# Mutating a minibinder against an antibiotic biosynthesis monooxygenase

The target was an antibiotic biosynthesis monooxygenase from a Rhodospirillaceae bacterium. The site combined a helical stretch, the loop after it and neighbouring strands.

Target sequence: MQAAIATLTAKEGAVDDLLAVGQEMAAAVNANEPGCLSYEVFKGEEANTIVFVERYENEAATEAHRNSDHFKTIGARMGPFMAARPAVLRLSDE

Starting binder, 85 residues: GIKISEEEYEEVKGKIDFFMVIVEDMDEVSAETIREAIEEYFKDNPAAAYIFKKLAEIAENSPNGTISVDELYDEAERLAKELLQ

Co-folded model of the target and the binder:
Amino acid sequence: MQAAIATLTAKEGAVDDLLAVGQEMAAAVNANEPGCLSYEVFKGEEANTIVFVERYENEAATEAHRNSDHFKTIGARMGPFMAARPAVLRLSDE
Amino acid sequence: GIKISEEEYEEVKGKIDFFMVIVEDMDEVSAETIREAIEEYFKDNPAAAYIFKKLAEIAENSPNGTISVDELYDEAERLAKELLQ
Repeated sequence: MQAAIATLTAKEGAVDDLLAVGQEMAAAVNANEPGCLSYEVFKGEEANTIVFVERYENEAATEAHRNSDHFKTIGARMGPFMAARPAVLRLSDE
Repeated sequence: GIKISEEEYEEVKGKIDFFMVIVEDMDEVSAETIREAIEEYFKDNPAAAYIFKKLAEIAENSPNGTISVDELYDEAERLAKELLQ
């Protein structure tokens, strides 16, 4: 099993817009990725942040997420709302 | 060469930050991955395309054909600032 915790920082005033795109991503992942065990987005404790909590069955499932059409199209819509590079914690039980 | 306004710089920075979403779960990024991203995401933005072409060249010229994720980000930011008027 692989997991990721990804923290994205929004531009001032854009956190709700970024969260909305993240929620669209979560809906698409949960509908279309059978190898994704869970995919959730939250507002973070830090100002202007959102946090993705993601779990995948294996490496192939993680790669399928990254290569999916919905990741590419919805994900590209996040850039305009972002203030900084994401912070990503990668986790594995293997 | 290419010179960009502050508004164009902010757009390019957004594209860099999004690319980091794609690759931040990796340790290193191959030249092939960078070139694919140019075609998928950056070809309609000349400054972003220029920056990522330079990054692909750095990766290709390294001993293992890759660039570390941290070095990629640092160099992308440096190149973007260099283009700023």

All structures and binding effects below were computed, and none is an experimental finding.

At the start, the binder's first helix lay against the target's Phe71, Gly75, Ala76 and Met82. The binder loop after it reached the target's Arg66 and Arg90, and the fourth helix met the target's Arg85. Mutations always refer to the binder.

## The first helix and the loop after it

F18Y+D27Q greatly weakened predicted binding. Binder Tyr18 kept the phenylalanine's packing against target Gly75 and Ala76 and added hydrogen bonds to the backbone of target Phe71 and Lys72. In the binder loop, Gln27 lost the aspartate's salt bridge to target Arg90. That loss may have outweighed the new bonds, but neither mutation was tested alone.

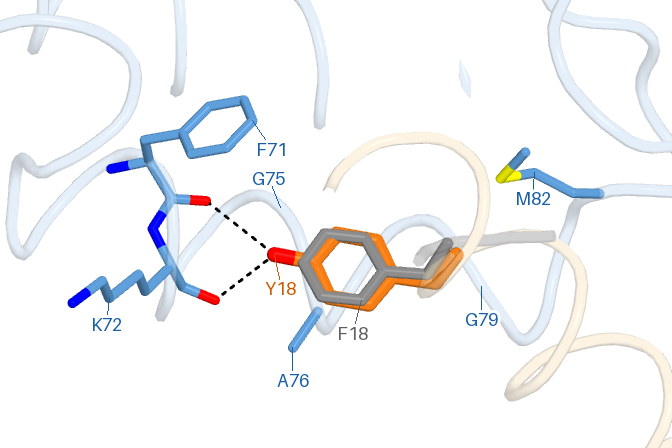
F18Y near target Phe71, Lys72, Gly75 and Ala76, with the old side chain gray, the new one orange and target residues blue. Only one of the repeated predictions is pictured each time, with dashes for its possible hydrogen bonds; only those that persist from model to model count as bonds in the text.

The G14L+V21L variant was predicted to bind far less tightly than the starting design. In the binder's first helix, Gly14 had grazed target Gly79, and Val21 had nestled against target Phe71, Met82 and Pro86. The variant could not be placed reliably on the target, so crowding by either larger side chain was only a possibility.

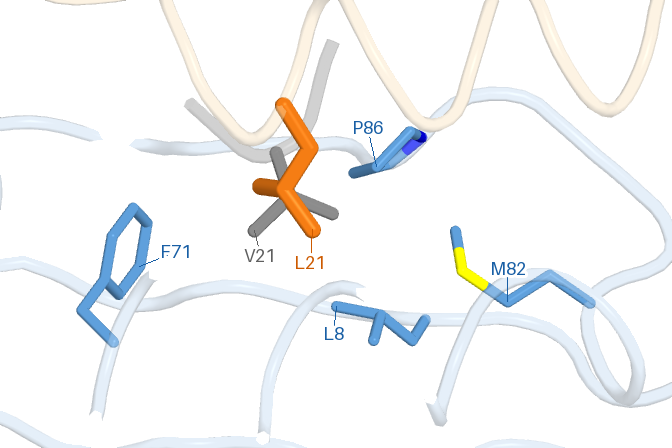
V21L with target Leu8, Phe71, Met82 and Pro86.

When the binder took on D17H+I22L, its modelled engagement with the target improved. Binder His17 kept the aspartate's contacts with target Met82 and Ala84, added Ala83, and hydrogen-bonded to the target backbone at Met82 instead of Arg85. Binder Leu22 leaned on target Lys72, where isoleucine had met Phe71. The histidine ring may have covered the target's loop better, though the credit belonged to the pair. Both were carried forward.

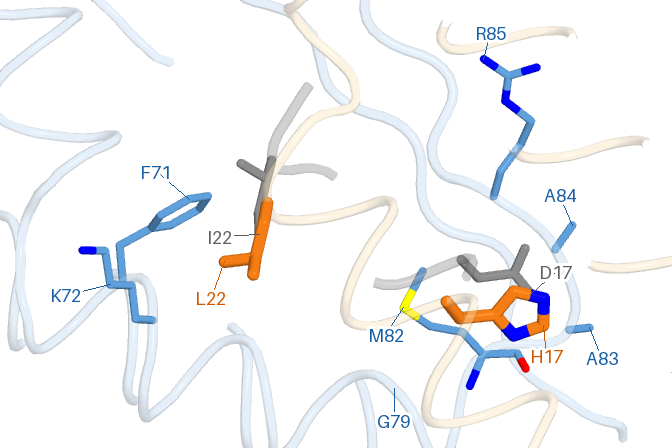
D17H+I22L with target Phe71, Lys72 and Met82 through Arg85.

The model suggested that V21A lowered affinity. Binder Val21 had packed against target Phe71 and Met82, whereas alanine only brushed the surface, and the binder's Asp25 lost its backbone hydrogen bond to target Arg90. Removing two methyl groups probably left a hydrophobic patch underfilled. Valine stayed.

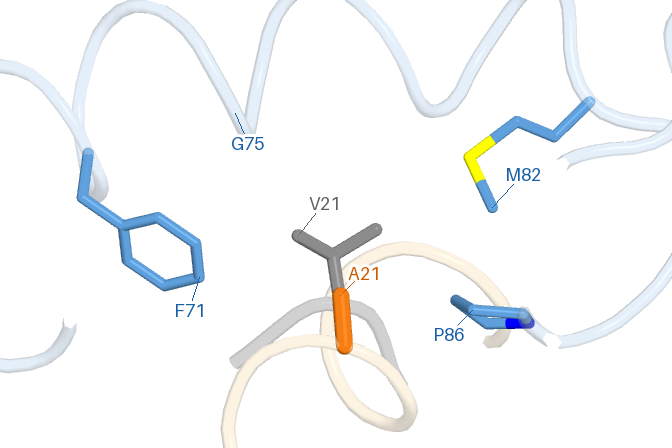
V21A with target Phe71, Gly75, Met82 and Pro86.

F18Q+D25M made for a better predicted binder. Binder Gln18 still touched target Ala76 but gave up Gly75, while binder Val21 gained contacts with target Gly75 and Met78. Binder Met25 preserved the aspartate's packing against target Arg66 and its backbone hydrogen bond to Arg90. Losing the bulky ring may have let the helix settle closer, although the two effects were not separated. This became the best design so far.

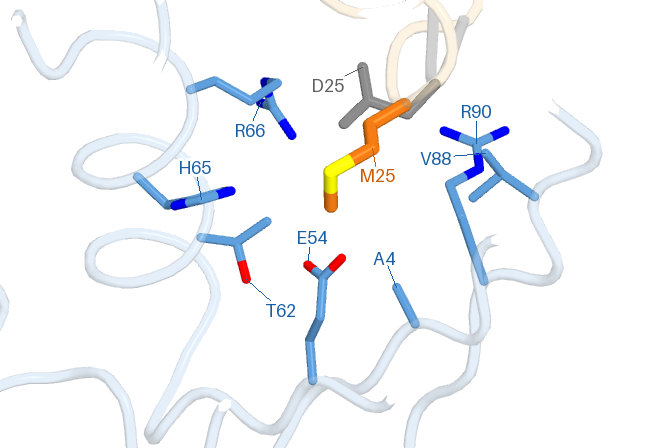
D25M with target Ala4, Glu54, Arg66, Val88 and Arg90.

With H17L, computed binding held about steady against the best design so far. Binder Leu17 lost the hydrogen bond to the backbone of target Met82, but still covered Met82, Ala83 and Ala84 and also reached Arg85. Nonpolar packing along this target loop apparently made up for the bond. Histidine was retained.

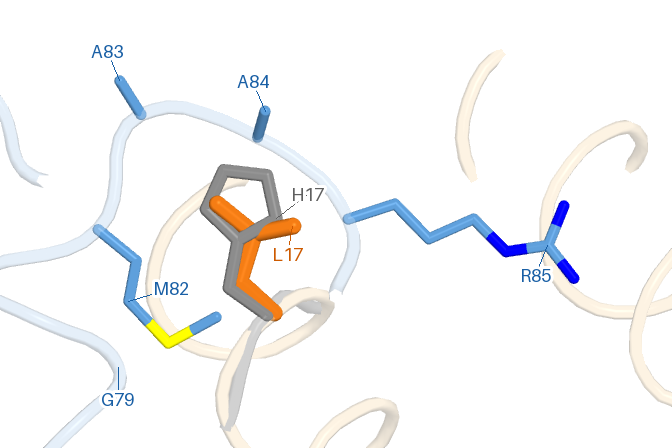
H17L with target Gly79 and Met82 through Arg85.

## Around the target's Arg85 and Lys72

P63E+Y73F sharply weakened modelled binding. Binder position 63, in a loop, made no lasting target contact with either residue, and Phe73 in the fourth helix lay against target Arg85 as tyrosine had. That arginine lost its salt bridge to binder Glu24 and gained one to binder Asp74. The missing hydroxyl or a loop loosened without proline could have been responsible, but the contacts did not settle it.

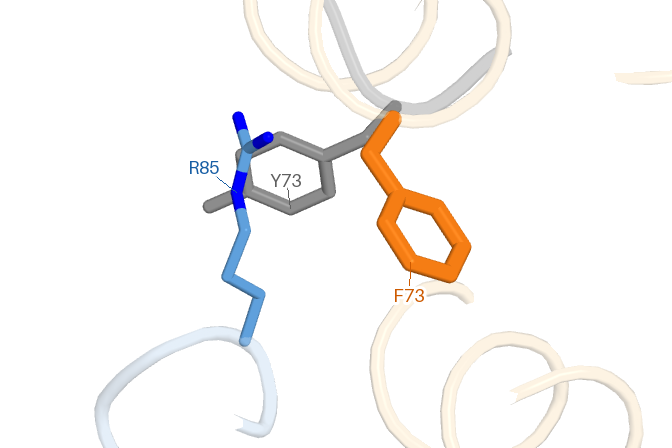
Y73F beside target Arg85.

The L22R+Y41W variant was expected to bind about as tightly as the best design so far. Binder Arg22 lost the leucine's contact with target Phe71 and stayed against Lys72, bringing two positive charges together. Trp41, in the binder's second helix, touched target Ala76 just as tyrosine had. This edge seemed tolerant, but neither mutation was kept.

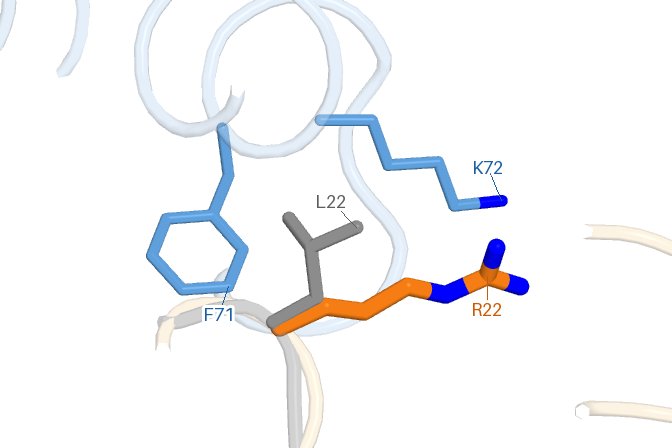
L22R with target Phe71 and Lys72.

Once the binder carried M20P+E24G, its predicted engagement was severely impaired, and no reliable bound arrangement emerged. Binder Met20 had rested on target Arg85 and Pro86, while binder Glu24 had paired with that arginine and touched target Pro86 and Val88. Proline lacks the backbone NH that a helix uses, and glycine adds flexibility, so the pair plausibly disrupted the end of the first helix.

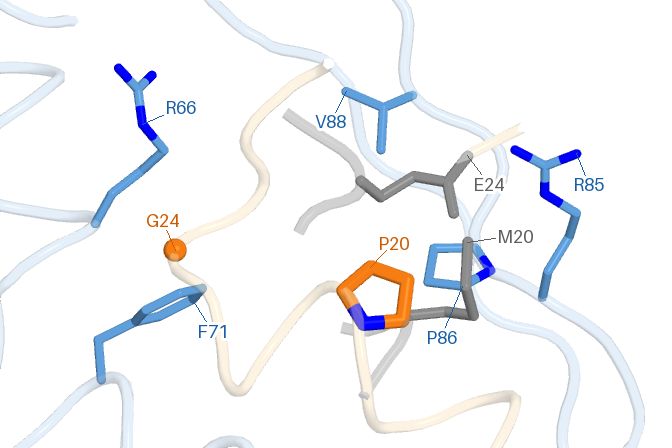
M20P+E24G laid onto the earlier design's pose, with target Arg66, Phe71, Arg85, Pro86 and Val88.

According to the model, M26Q+V69W left affinity lower than before. Both binder positions went from glancing contact to real packing, Gln26 against target Arg66 and Trp69 against target Arg85 and Pro86. However, binder Val21 lost target Met78, binder Leu22 lost target Phe71, and binder Glu24 traded its salt bridge for a place near the like-charged target Glu54. The large indole may have disturbed the fit, though the contacts gave no clear cause.

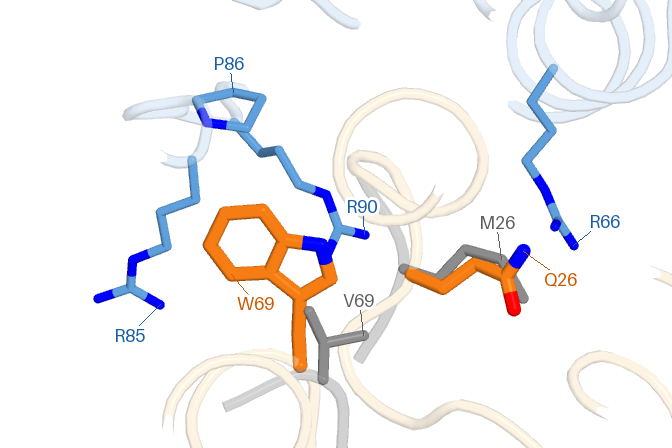
M26Q+V69W with target Arg66, Arg85, Pro86 and Arg90.

V69N made for a better binder in the prediction. Where valine in the binder's fourth helix had hardly reached target Arg85, Asn69 hydrogen-bonded to it through both backbone and side chain. Binder Tyr73 also gained packing against target Ala84 and a hydrogen bond to the Arg85 backbone. A small polar residue seemed to suit this arginine. Binder Glu24 again lost its salt bridge and approached target Glu54, so that shift did not rule out a gain. Asn69 was carried forward.

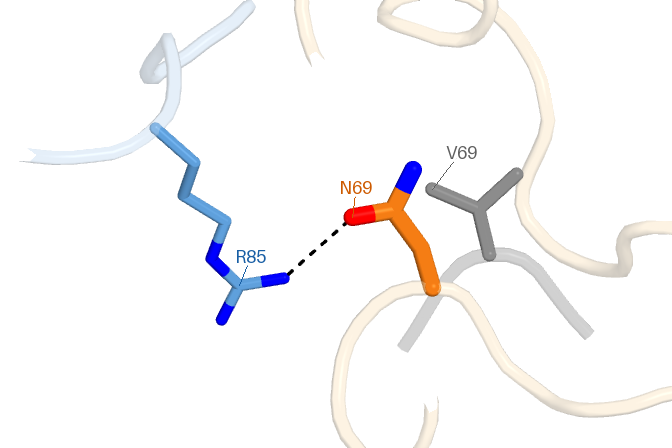
V69N beside target Arg85.

## The patch at the target's Phe71 and Met82

With V21A+N64G, predicted binding deteriorated greatly against the best design so far. Binder Val21 had packed against target Phe71, Gly75 and Met82, but alanine only skimmed Phe71 and Pro86. Binder loop position 64 had no stable target contact before or after, which made the smaller side chain at 21 the likelier cause.

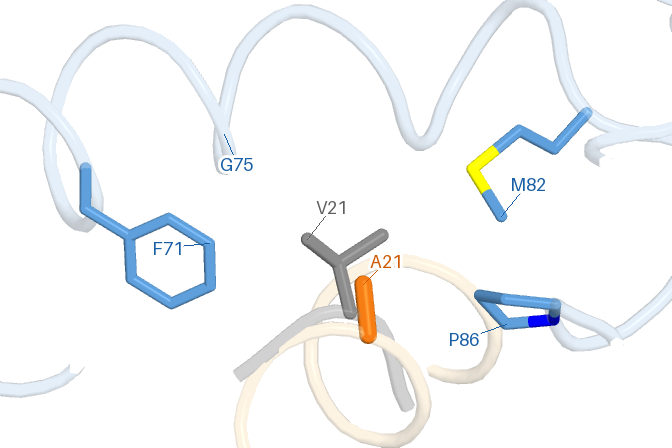
V21A facing target Phe71, Gly75, Met82 and Pro86.

The effect of V21A+N61K was to weaken computed binding substantially. Binder Ala21 again made only faint contact, and position 61, in the binder's third helix, did not engage the target. Binder Glu24 recovered its salt bridge to target Arg85 without rescuing the variant.

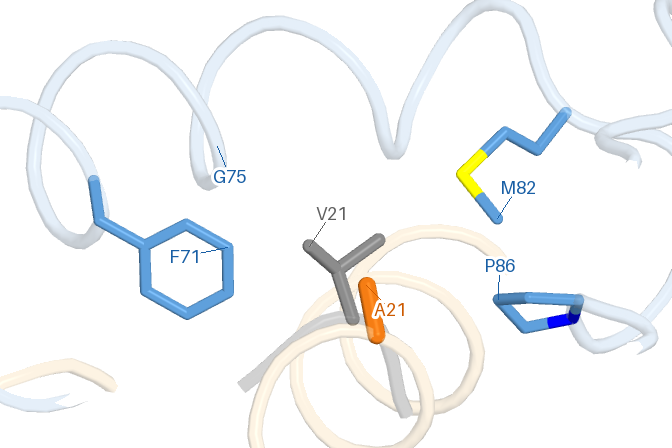
V21A among target Phe71, Gly75, Met82 and Pro86.

The variant with V21A alone was predicted to bind far less tightly than the best design so far, so the two preceding losses needed no second mutation to explain them. In all three, binder His17 lost contact with target Gly79, and binder Asn69 lost its backbone hydrogen bond to target Arg85. The valine probably seated the wider interface as well as filling its own patch.

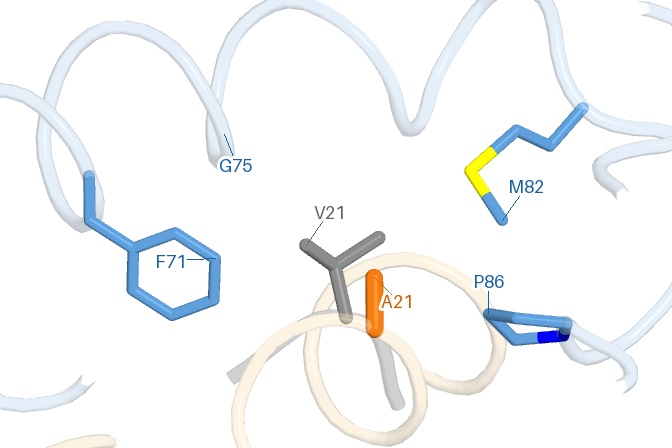
V21A shown with target Phe71, Gly75, Met82 and Pro86.

## The target's loops and strands

When the binder took on E10H+M20F, its modelled engagement was roughly preserved. Binder His10 gave up the glutamate's salt bridge to target Lys11, and binder Phe20 took over the methionine's packing against target Arg85. Either the salt bridge mattered little or the ring offset its loss. Neither mutation was adopted.

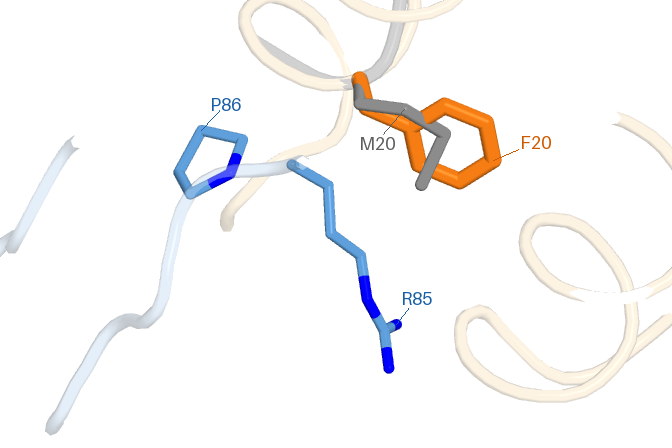
M20F with target Arg85 and Pro86.

The model suggested that E24S+M25D left affinity about where it was. Binder Ser24 removed the like-charge pairing with target Glu54 and kept contact with Pro86, but lost Val88. Binder Asp25 exchanged methionine's packing against target Ala4 and Arg90 for a salt bridge to Arg66, while its backbone still bonded to Arg90. Gains and losses may have cancelled, and the best design so far stood.

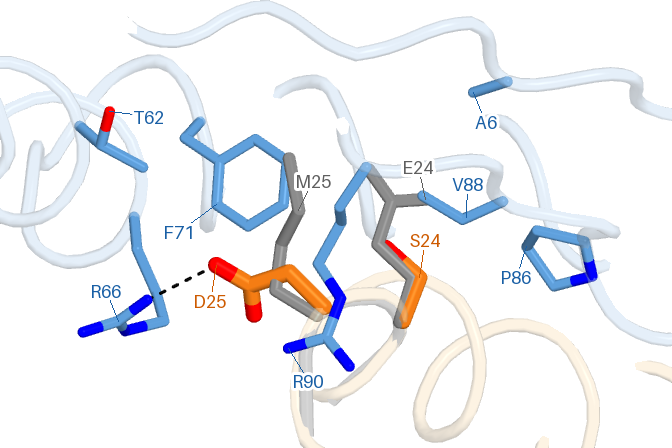
E24S+M25D with target Arg66, Pro86, Val88 and Arg90.

E24L+Y73Q made for a much worse predicted binder. Binder Leu24 shed the charge near target Glu54, touched Val88 and formed a backbone hydrogen bond to Arg90. Binder Gln73 hydrogen-bonded to target Arg85, but lost the tyrosine's hold on that residue's backbone and on Ala84. Binder Asn69 also lost its bonds to the arginine. Since position 24 had tolerated serine in the previous pair, losing the tyrosine was the more plausible cause, though it was not isolated.

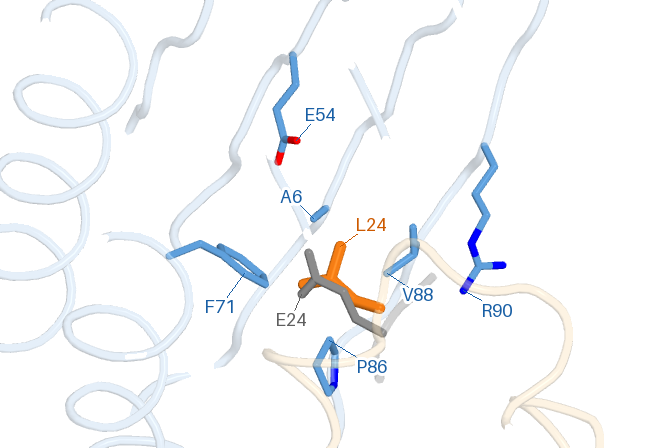
E24L with target Glu54, Pro86, Val88 and Arg90.

## The whole interface

The best design overall carried D17H+F18Q+I22L+D25M+V69N. It was predicted to bind far better than the start, with a confidently modelled interface.

Final sequence: GIKISEEEYEEVKGKIHQFMVLVEMMDEVSAETIREAIEEYFKDNPAAAYIFKKLAEIAENSPNGTISNDELYDEAERLAKELLQ

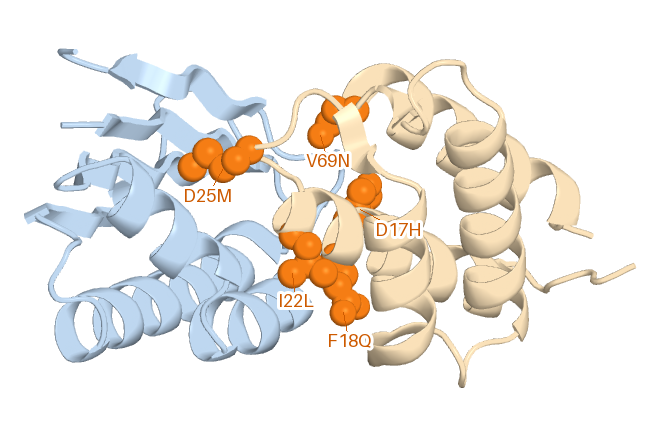
The final complex, with the target pale blue, the binder pale orange and side chains that differ from the start as orange spheres.

The predictions favored two anchors. One was a compact, branched hydrophobic residue, valine, at binder position 21 against target Phe71, Gly75 and Met82. The other was a polar group around target Arg85: the binder's Asn69 for hydrogen bonds, Asp70 for a salt bridge and Tyr73 for packing and a bond to the target backbone.

Around these, they favored histidine or leucine at binder position 17 to cover the target's loop. The best design also held target Arg90 through the backbone of binder position 25 and the acidic Asp27. Binder positions 10, 20, 22, 24, 25 and 41 tolerated some substitutions, at least in pairs.

The clearest thing to avoid was alanine at binder position 21. Paired mutations also argued, less directly, against leucine at 14 and 21, proline in the first helix, tryptophan at 69, and replacing the binder's Asp27 or Tyr73. New contacts alone were a poor guide, since several variants gained them while predicted binding fell.